# Fitting a minibinder to a NadR/Ttd14 AAA domain

A binder at this site has to cover exposed hydrocarbon while accommodating the charges around it. The target, a NadR/Ttd14 AAA domain-containing protein from Flavobacteriales, presents aromatic and aliphatic side chains alongside acidic and basic ones, which are costly to bury without a partner.

Target sequence: MNPKKIVIAGGPGTGKTSIINHLKKRGFICYDEISRQVTLQARKDGIEQLFLTDPLLFSKKLLEGRTQQFIDASNESENIIFLDRGLPDVLAYMDFIGDTYPEHFIEACKIHKYDHIFILAPWQEIFTSDSERYENFEEAIEIHHHLLDTYKRFGYELIDVPFGSIENRVDFILDSLNLQ

Starting binder, 70 residues: MTLAELRKLYEKYNLKQLESARKFKLIQISLVEESEGHDSPDSAEILKTYFDIYELLKEVKRKKKIEEGQ

Predicted complex (target, then binder):
């Protein structure tokens, strides 16, 4: 059986981490966001400063890691695997940054097709306690639009998760998938 | 990284390249804060770099506006 691969996508200020943690509490397999692992590996390799100042190098490493997550998810014994972001996120963030990327980034998104995409929008209340992050709410909105545009580019119908409590948002996701 | 080291790193960057660098740091800080929380040492270091780039951008924009208003 080929597991359904479900992406939870969202930029800053969307509550994505809380949703992923709650899905785990409900007993689902969730693959974590991979940028931390990639950054730590670059540090061990002695290339951290170059990695942190070169968006293309950063994005190539993320693309590789998310491709591996897709392959690993496809080999799971479970019927449903949630992923914290997907391959199109790499392209959306490159578009936000304003840098170009090689054609094989696009090909990776065409080859590796997720089954359902849940998209989380930013909301003002999440920005209320952090002065530097509140000054960037407009950019959180801009990132969100890049995510929408990029996933739609690859043919996905995105499922908008309504604002609300963590429990209600997770209930919405599971109801949409007929998993409760 | 000190502000002096940051200026050396980005000294040849034009305004567009500095904006791209700032946006890149914004992406990095958001990703790290998701995994490590707001006050982790790595979050603090990336955030400091973000603010230093932001200060460099303000200086470049201010100088450019003065030159254009002459």
């Amino acid at each position: 059986m080929n597991p359904k691969k479900i992406v939870i996508a969202g930029g800053p200020g969307t509550g994505k981490t809380s949703i992923i943690n709650h899905l785990k509490k409900r007993g689902f397999i969730c693959y974590d966001e991979i940028s931390r692992q990639v950054t730590l590996q670059a540090r061990k390799d002695g290339i951290e400063q170059l990695f942190l100042t070169d968006p293309l190098l950063f994005s190539k490493k993320l693309l590789e890691g998310r491709t591996q997550q897709f392959i690993d998810a496809s080999n799971e014994s479970e019927n449903i695997i949630f992923l914290d972001r997907g391959l199109p996120d790499v392209l959306a963030y490159m578009d936000f940054i304003g840098d170009t990327y090689p054609e094989h980034f696009i090909e990776a998104c065409k080859i590796h097709k997720y089954d359902h995409i849940f998209i989380l929008a930013p909301w003002q209340e999440i920005f209320t306690s952090d002065s530097e992050r509140y000054e960037n709410f407009e950019e959180a909105i801009e990132i969100h639009h890049h995510l929408l545009d990029t996933y739609k580019r690859f043919g996905y119908e995105l499922i908008d998760v309504p604002f609300g409590s963590i429990e209600n948002r997770v209930d919405f996701i599971l109801d949409s998938l007929n998993l409760q | 990284m000190t502000l002096a080291e940051l200026r050396k790193l980005y000294e040849k960057y034009n305004l567009k390249q500095l904006e791209s660098a700032r946006k890149f740091k914004l992406i990095q800080i958001s990703l790290v804060e998701e995994s490590e929380g707001h006050d982790s040492p790595d979050s603090a270091e990336i955030l400091k770099t973000y603010f230093d780039i932001y200060e460099l951008l303000k200086e470049v924009k201010r100088k450019k506006k003065i030159e254009e208003g002459q």

Every structure and every shift in binding described here comes from prediction, not experiment. Each round alters the baseline, the best binder so far. Target residues are labelled as such; all others belong to the binder.

## Round 1: R22I/E33S/E36D

Arg22 and Glu33 in helix 2, and Glu36 in the following loop, form salt bridges with target Glu139, Arg133 and Arg36, respectively. With all three changed, predicted affinity falls sharply, and no reliable pose emerges. Isoleucine and serine cannot form ion pairs and aspartate has less reach, so any of the changes could be responsible.

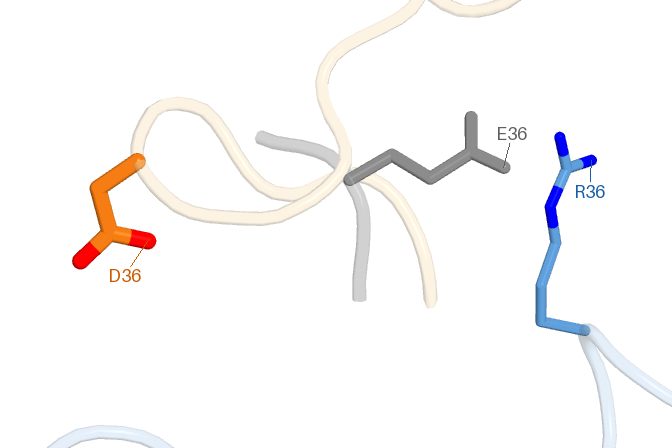
E36D near target Arg36, overlaid on the earlier pose, with the old side chain gray, the new one orange and target residues blue. Each close-up shows one of several predicted models, with close polar atoms joined by dashes; some don't hold up in repeat predictions, and the text doesn't count them.

## Round 2: Q28I

Gln28 in helix 2 rests against target Phe58. Isoleucine is predicted to improve binding and enters the baseline. It touches the same ring, probably offering a better nonpolar match than an amide does. Nearby, Lys23 gains a hydrogen bond to the backbone of target Phe96.

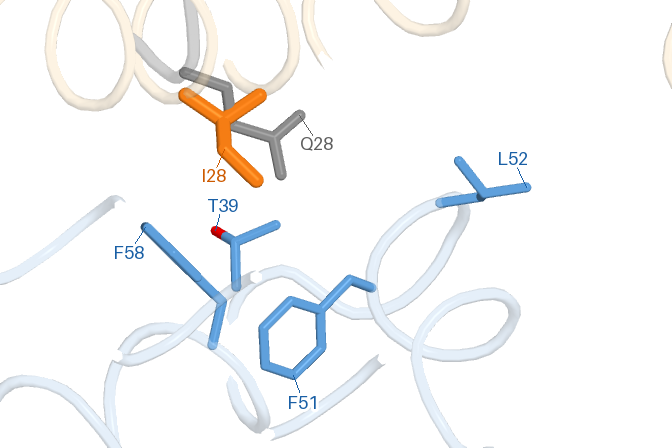
Q28I among target Thr39, Phe51, Leu52 and Phe58.

## Round 3: K16E/E34S/D42E

In helix 2, Lys16 has no steady partner, while Glu34 pairs with target Lys16 and Arg85. Asp42 in helix 3 touches target Leu40. The variant is far less likely to bind, by the model, and its placement is uncertain. Losing the Glu34 carboxylate is a plausible cause, though it is not tested alone.

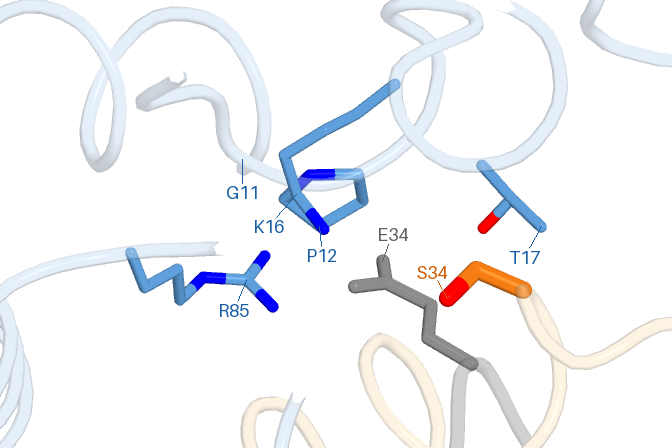
E34S overlaid on the earlier pose, near target Lys16, Thr17 and Arg85.

## Round 4: S43G

Ser43 in helix 3 hydrogen-bonds to target Arg36. Glycine is predicted to impair binding severely, leaving no dependable pose. It removes the hydroxyl and may loosen the helix, costs that this particular baseline seems unable to absorb.

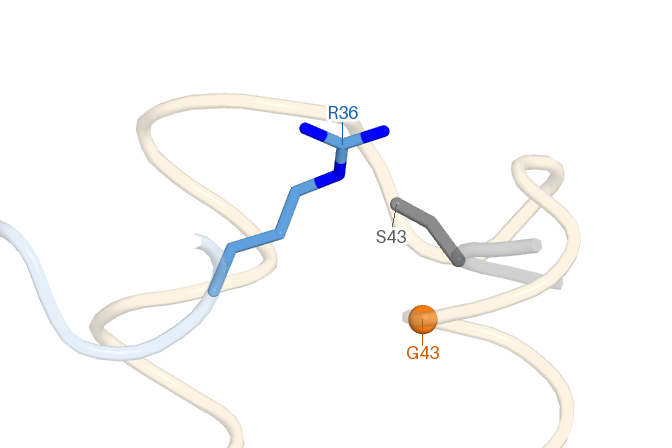
S43G overlaid on the earlier pose, beside target Arg36.

## Round 5: S20N/E34D/E36G

Ser20 in helix 2 hydrogen-bonds to the backbone of target Ile97, Glu34 bridges target Lys16 and Arg85, and Glu36 lies near the like charge of target Asp32. Predicted affinity falls steeply, with no clear bound arrangement. A shorter acid at 34 or a floppier loop could contribute, but the three effects cannot be separated.

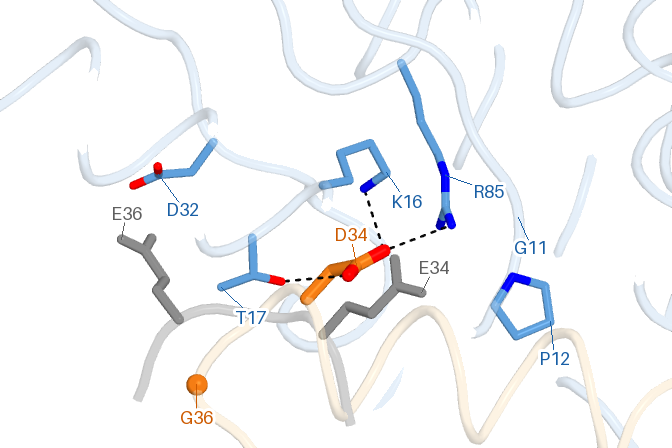
E34D/E36G near target Lys16, Asp32 and Arg85.

## Round 6: S43W

Ser43, the hydrogen-bond partner of target Arg36, now becomes tryptophan. This variant is predicted to bind worse. The indole lies against target Arg36 and Leu40, but Glu45 loses its salt bridge to target Arg43, and Ile46 leaves target Thr39 and Leu40. The bulky ring probably displaces its helix 3 neighbours.

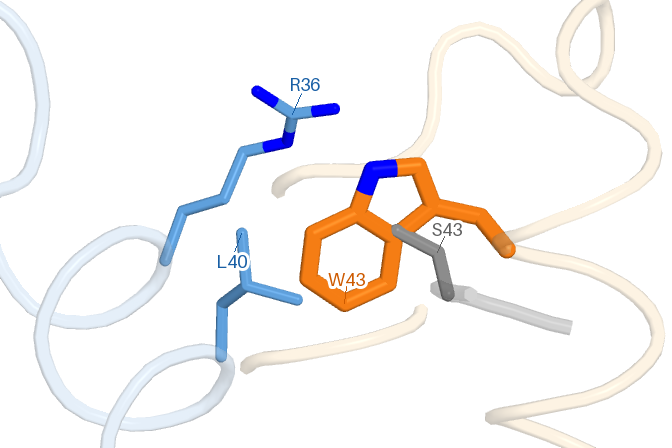
S43W with target Arg36 and Leu40.

## Round 7: S30I/S43G/F51R

Ser30 in helix 2 grazes target Pro12. In helix 3, Ser43 bonds to target Arg36 and Phe51 has no stable contact. Predicted affinity rises, and all three changes carry forward.

Ile30 packs against target Pro12 and Glu135, while Arg51 pairs with target Glu132 and touches target Tyr134. Gly43 only brushes target Arg36. Since S43G alone was strongly unfavorable, the other changes presumably compensate, although neither can be credited individually.

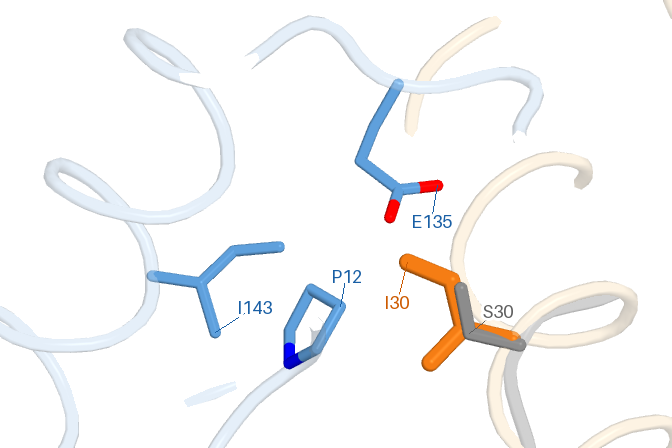
S30I near target Pro12, Glu135 and Ile143.

## Round 8: K23F/K25F/I30V

All three positions lie in helix 2. Lys23 lies across target Phe96 and Ile97, bonds to the former's backbone and pairs with target Glu142. Lys25 touches target Leu52 and bonds to its backbone, and Ile30 meets target Pro12 and Glu135. The combination is predicted to diminish binding greatly.

The binder adopts a different pose, with Phe23 against target Phe58, Ser59, Leu62, Tyr93 and Met94. Phe25 still touches target Leu52, while Val30 makes only glancing contacts. The lysines' polar bonds may have helped hold the helix in register.

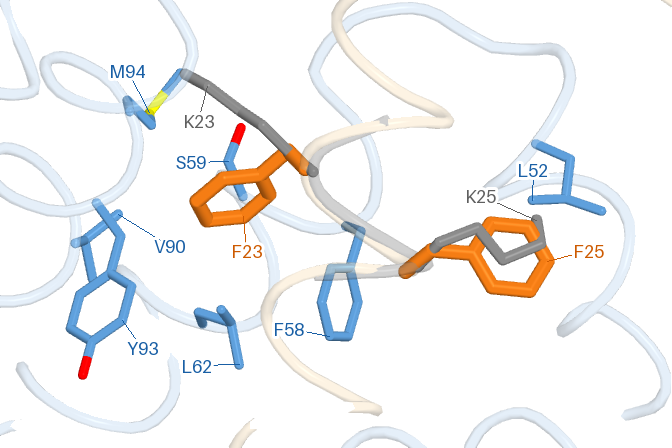
K23F/K25F near target Leu52, Phe58 and Tyr93, with the old binder overlaid on the new pose.

## Round 9: K23V

Only Lys23 changes, at its contact with target Phe96, Ile97 and Glu142. By the model, the valine variant is much less likely to bind, and it has no trustworthy pose. A short, branched hydrocarbon presumably replaces neither lysine's reach nor its charged tip.

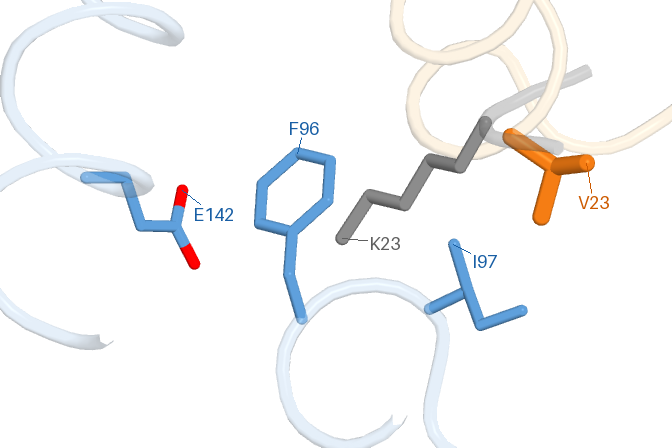
K23V with target Phe96, Ile97 and Glu142.

## Round 10: I28Q

Ile28, resting on target Phe58, returns to glutamine. Predicted affinity falls a long way. Gln28 still touches the ring, but the pose shifts, and Leu6 and Tyr10 in helix 1 lose their contacts with target Leu52. Together with round 2, this suggests that a nonpolar residue here helps seat the binder.

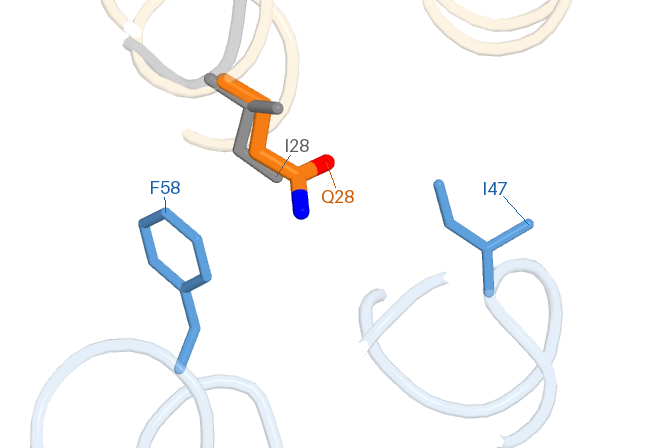
I28Q beside target Ile47 and Phe58.

## Round 11: E36P

In the current baseline, loop residue Glu36 has no lasting contact with the target. Proline is predicted to boost binding and is kept. It packs against target Asp32, and its backbone hydrogen-bonds to target Arg36. The ring may hold the loop in a suitable shape, and removing a negative charge near an acidic patch may also help.

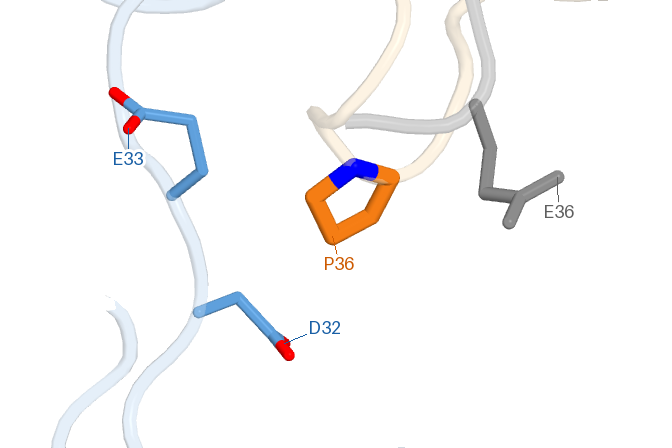
E36P near target Asp32 and Glu33, with the old binder overlaid on the new pose.

## Round 12: F24K

Phe24 in helix 2 nestles among target Phe51, Asp54, Pro55, Phe58 and Ile97. The lysine variant is predicted to bind far worse. Lys24 gains a salt bridge to target Asp99 but misses target Asp54 and Phe58, and helix 1 loses contacts with target Leu52. An ion pair apparently cannot replace an aromatic ring in this largely hydrophobic pocket.

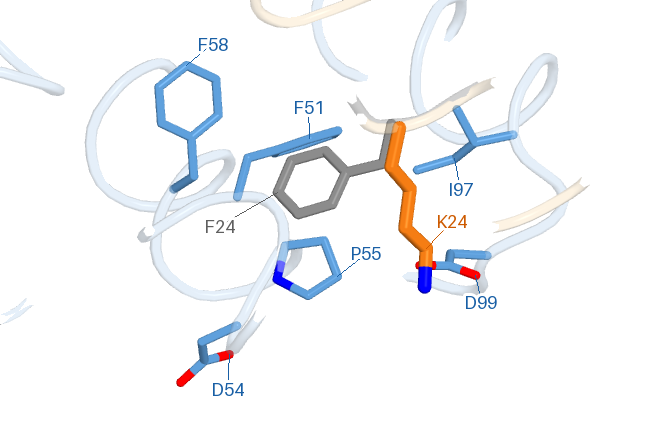
F24K among target Phe51, Pro55, Phe58, Ile97 and Asp99.

## Round 13: E34D/S40R/I53A

Glu34 bridges target Lys16 and Arg85, close to the acidic target Glu33 and Asp84. Loop residue Ser40 skims target Arg36, and Ile53 in helix 3 just reaches target Leu52. These changes are predicted to impair binding heavily, and no convincing pose results. Aspartate may be too short for the bridges, or Arg40 may repel target Arg36.

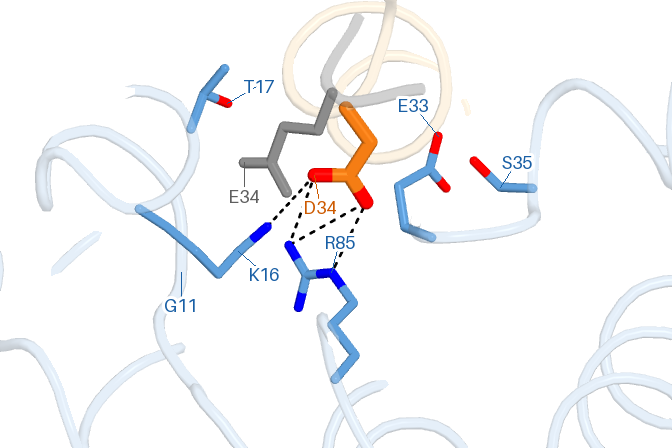
E34D near target Lys16, Glu33 and Arg85.

## Round 14: L31M/E45K/I46L

Leu31 in helix 2 contacts target Glu33, Phe58, Arg85 and Tyr93. In helix 3, Glu45 pairs with target Arg43, and Ile46 covers target Thr39 and Leu40. Predicted affinity falls. Met31 trades target Phe58 for target Ser35 and Leu62, Lys45 finds no steady partner, and Leu46 keeps the same neighbours. The lost salt bridge is one likely cost, and the altered packing may be another.

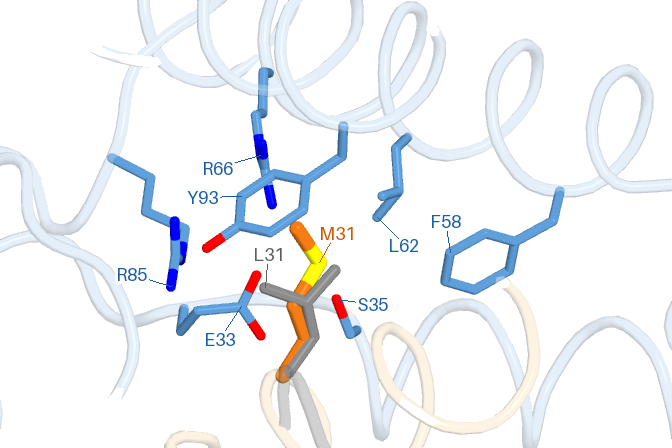
L31M among target Ser35, Phe58, Leu62, Arg85 and Tyr93.

## Round 15: K23N

Asparagine replaces Lys23, which spans target Phe96 and Ile97 and pairs with target Glu142. The change is predicted to diminish binding drastically, and the binder cannot be placed reliably. Polarity alone seems insufficient without lysine's length and charge.

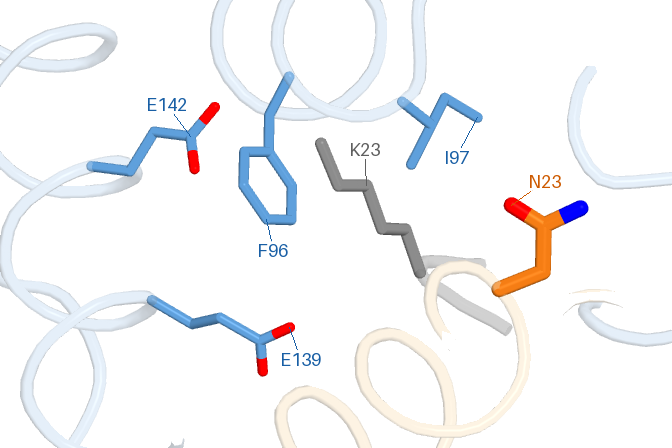
K23N near target Phe96, Ile97, Glu139 and Glu142.

## Round 16: K23F

Phenylalanine, now on its own, takes the place of Lys23 beside target Phe96, Ile97 and Glu142. The variant is predicted to bind much worse, again without a settled pose. Valine, asparagine and phenylalanine differ widely, but all lack a flexible chain ending in a positive charge, which is probably what this position needs.

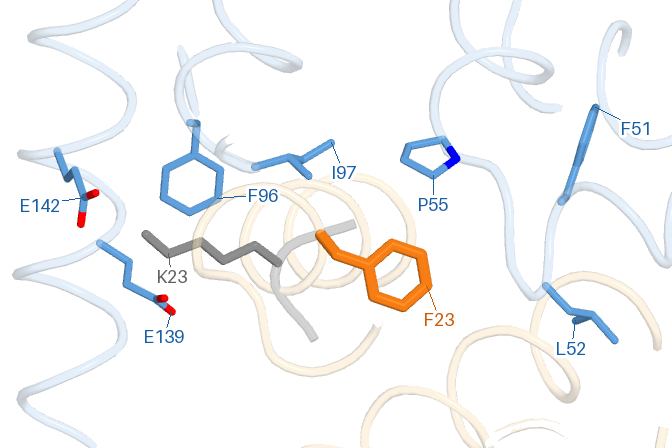
K23F overlaid on the earlier pose, near target Phe96, Ile97 and Glu142.

## Round 17: V32I

Val32 in helix 2 leans on target Ser35 and Arg36. Predicted affinity is essentially unchanged, so the baseline keeps valine. Ile32 retains both contacts and adds target Thr39, suggesting that an extra carbon fits but offers little benefit.

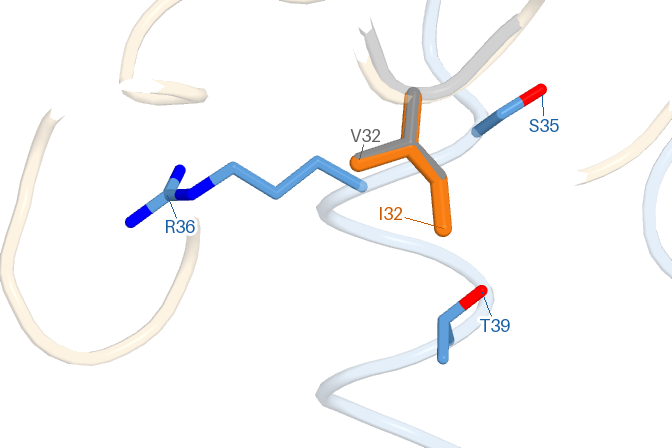
V32I with target Ser35, Arg36 and Thr39.

## What this target wants from a binder

The best design is that of round 11, which carries Q28I/S30I/E36P/S43G/F51R. It has a confidently modelled interface and is predicted to bind far better than the start.

Final sequence: MTLAELRKLYEKYNLKQLESARKFKLIIIILVEESPGHDSPDGAEILKTYRDIYELLKEVKRKKKIEEGQ

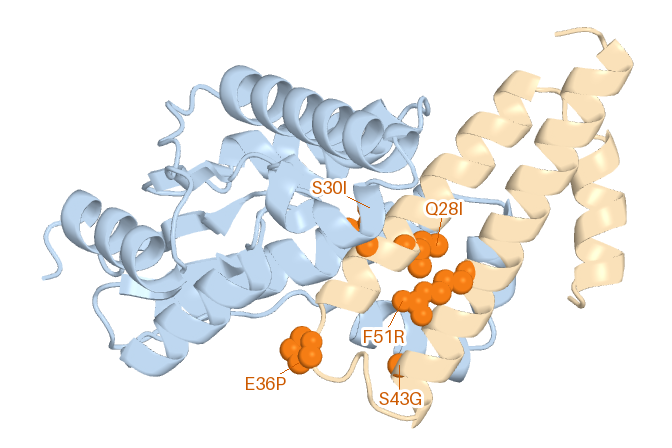
The final complex, with the target pale blue, the binder pale orange and side chains that differ from the start as orange spheres.

The predictions favor a hydrophobic face on helix 2. An aromatic ring at 24 and isoleucine at 28, both against target Phe58, have direct support from single changes. Ile27, Ile30 and Leu31 extend that face toward target Phe96, Tyr93 and Pro12, and position 32 accepts valine or isoleucine. In the following loop, proline is preferred to glutamate at 36.

Around that face, the predictions favor matched charges, most clearly Lys23 opposite target Glu142. Glu34, paired with target Lys16 and Arg85, also appears worth keeping, as do Arg22 and Glu45, although each was changed only in combination. The case for Gly43 and Arg51 is weaker, since neither holds a steady contact in the final complex.

The model disfavors replacing Lys23 with a neutral residue, putting polar side chains at 24 or 28, and crowding position 43. A new contact seems to be worth little if it displaces those that already seat the binder.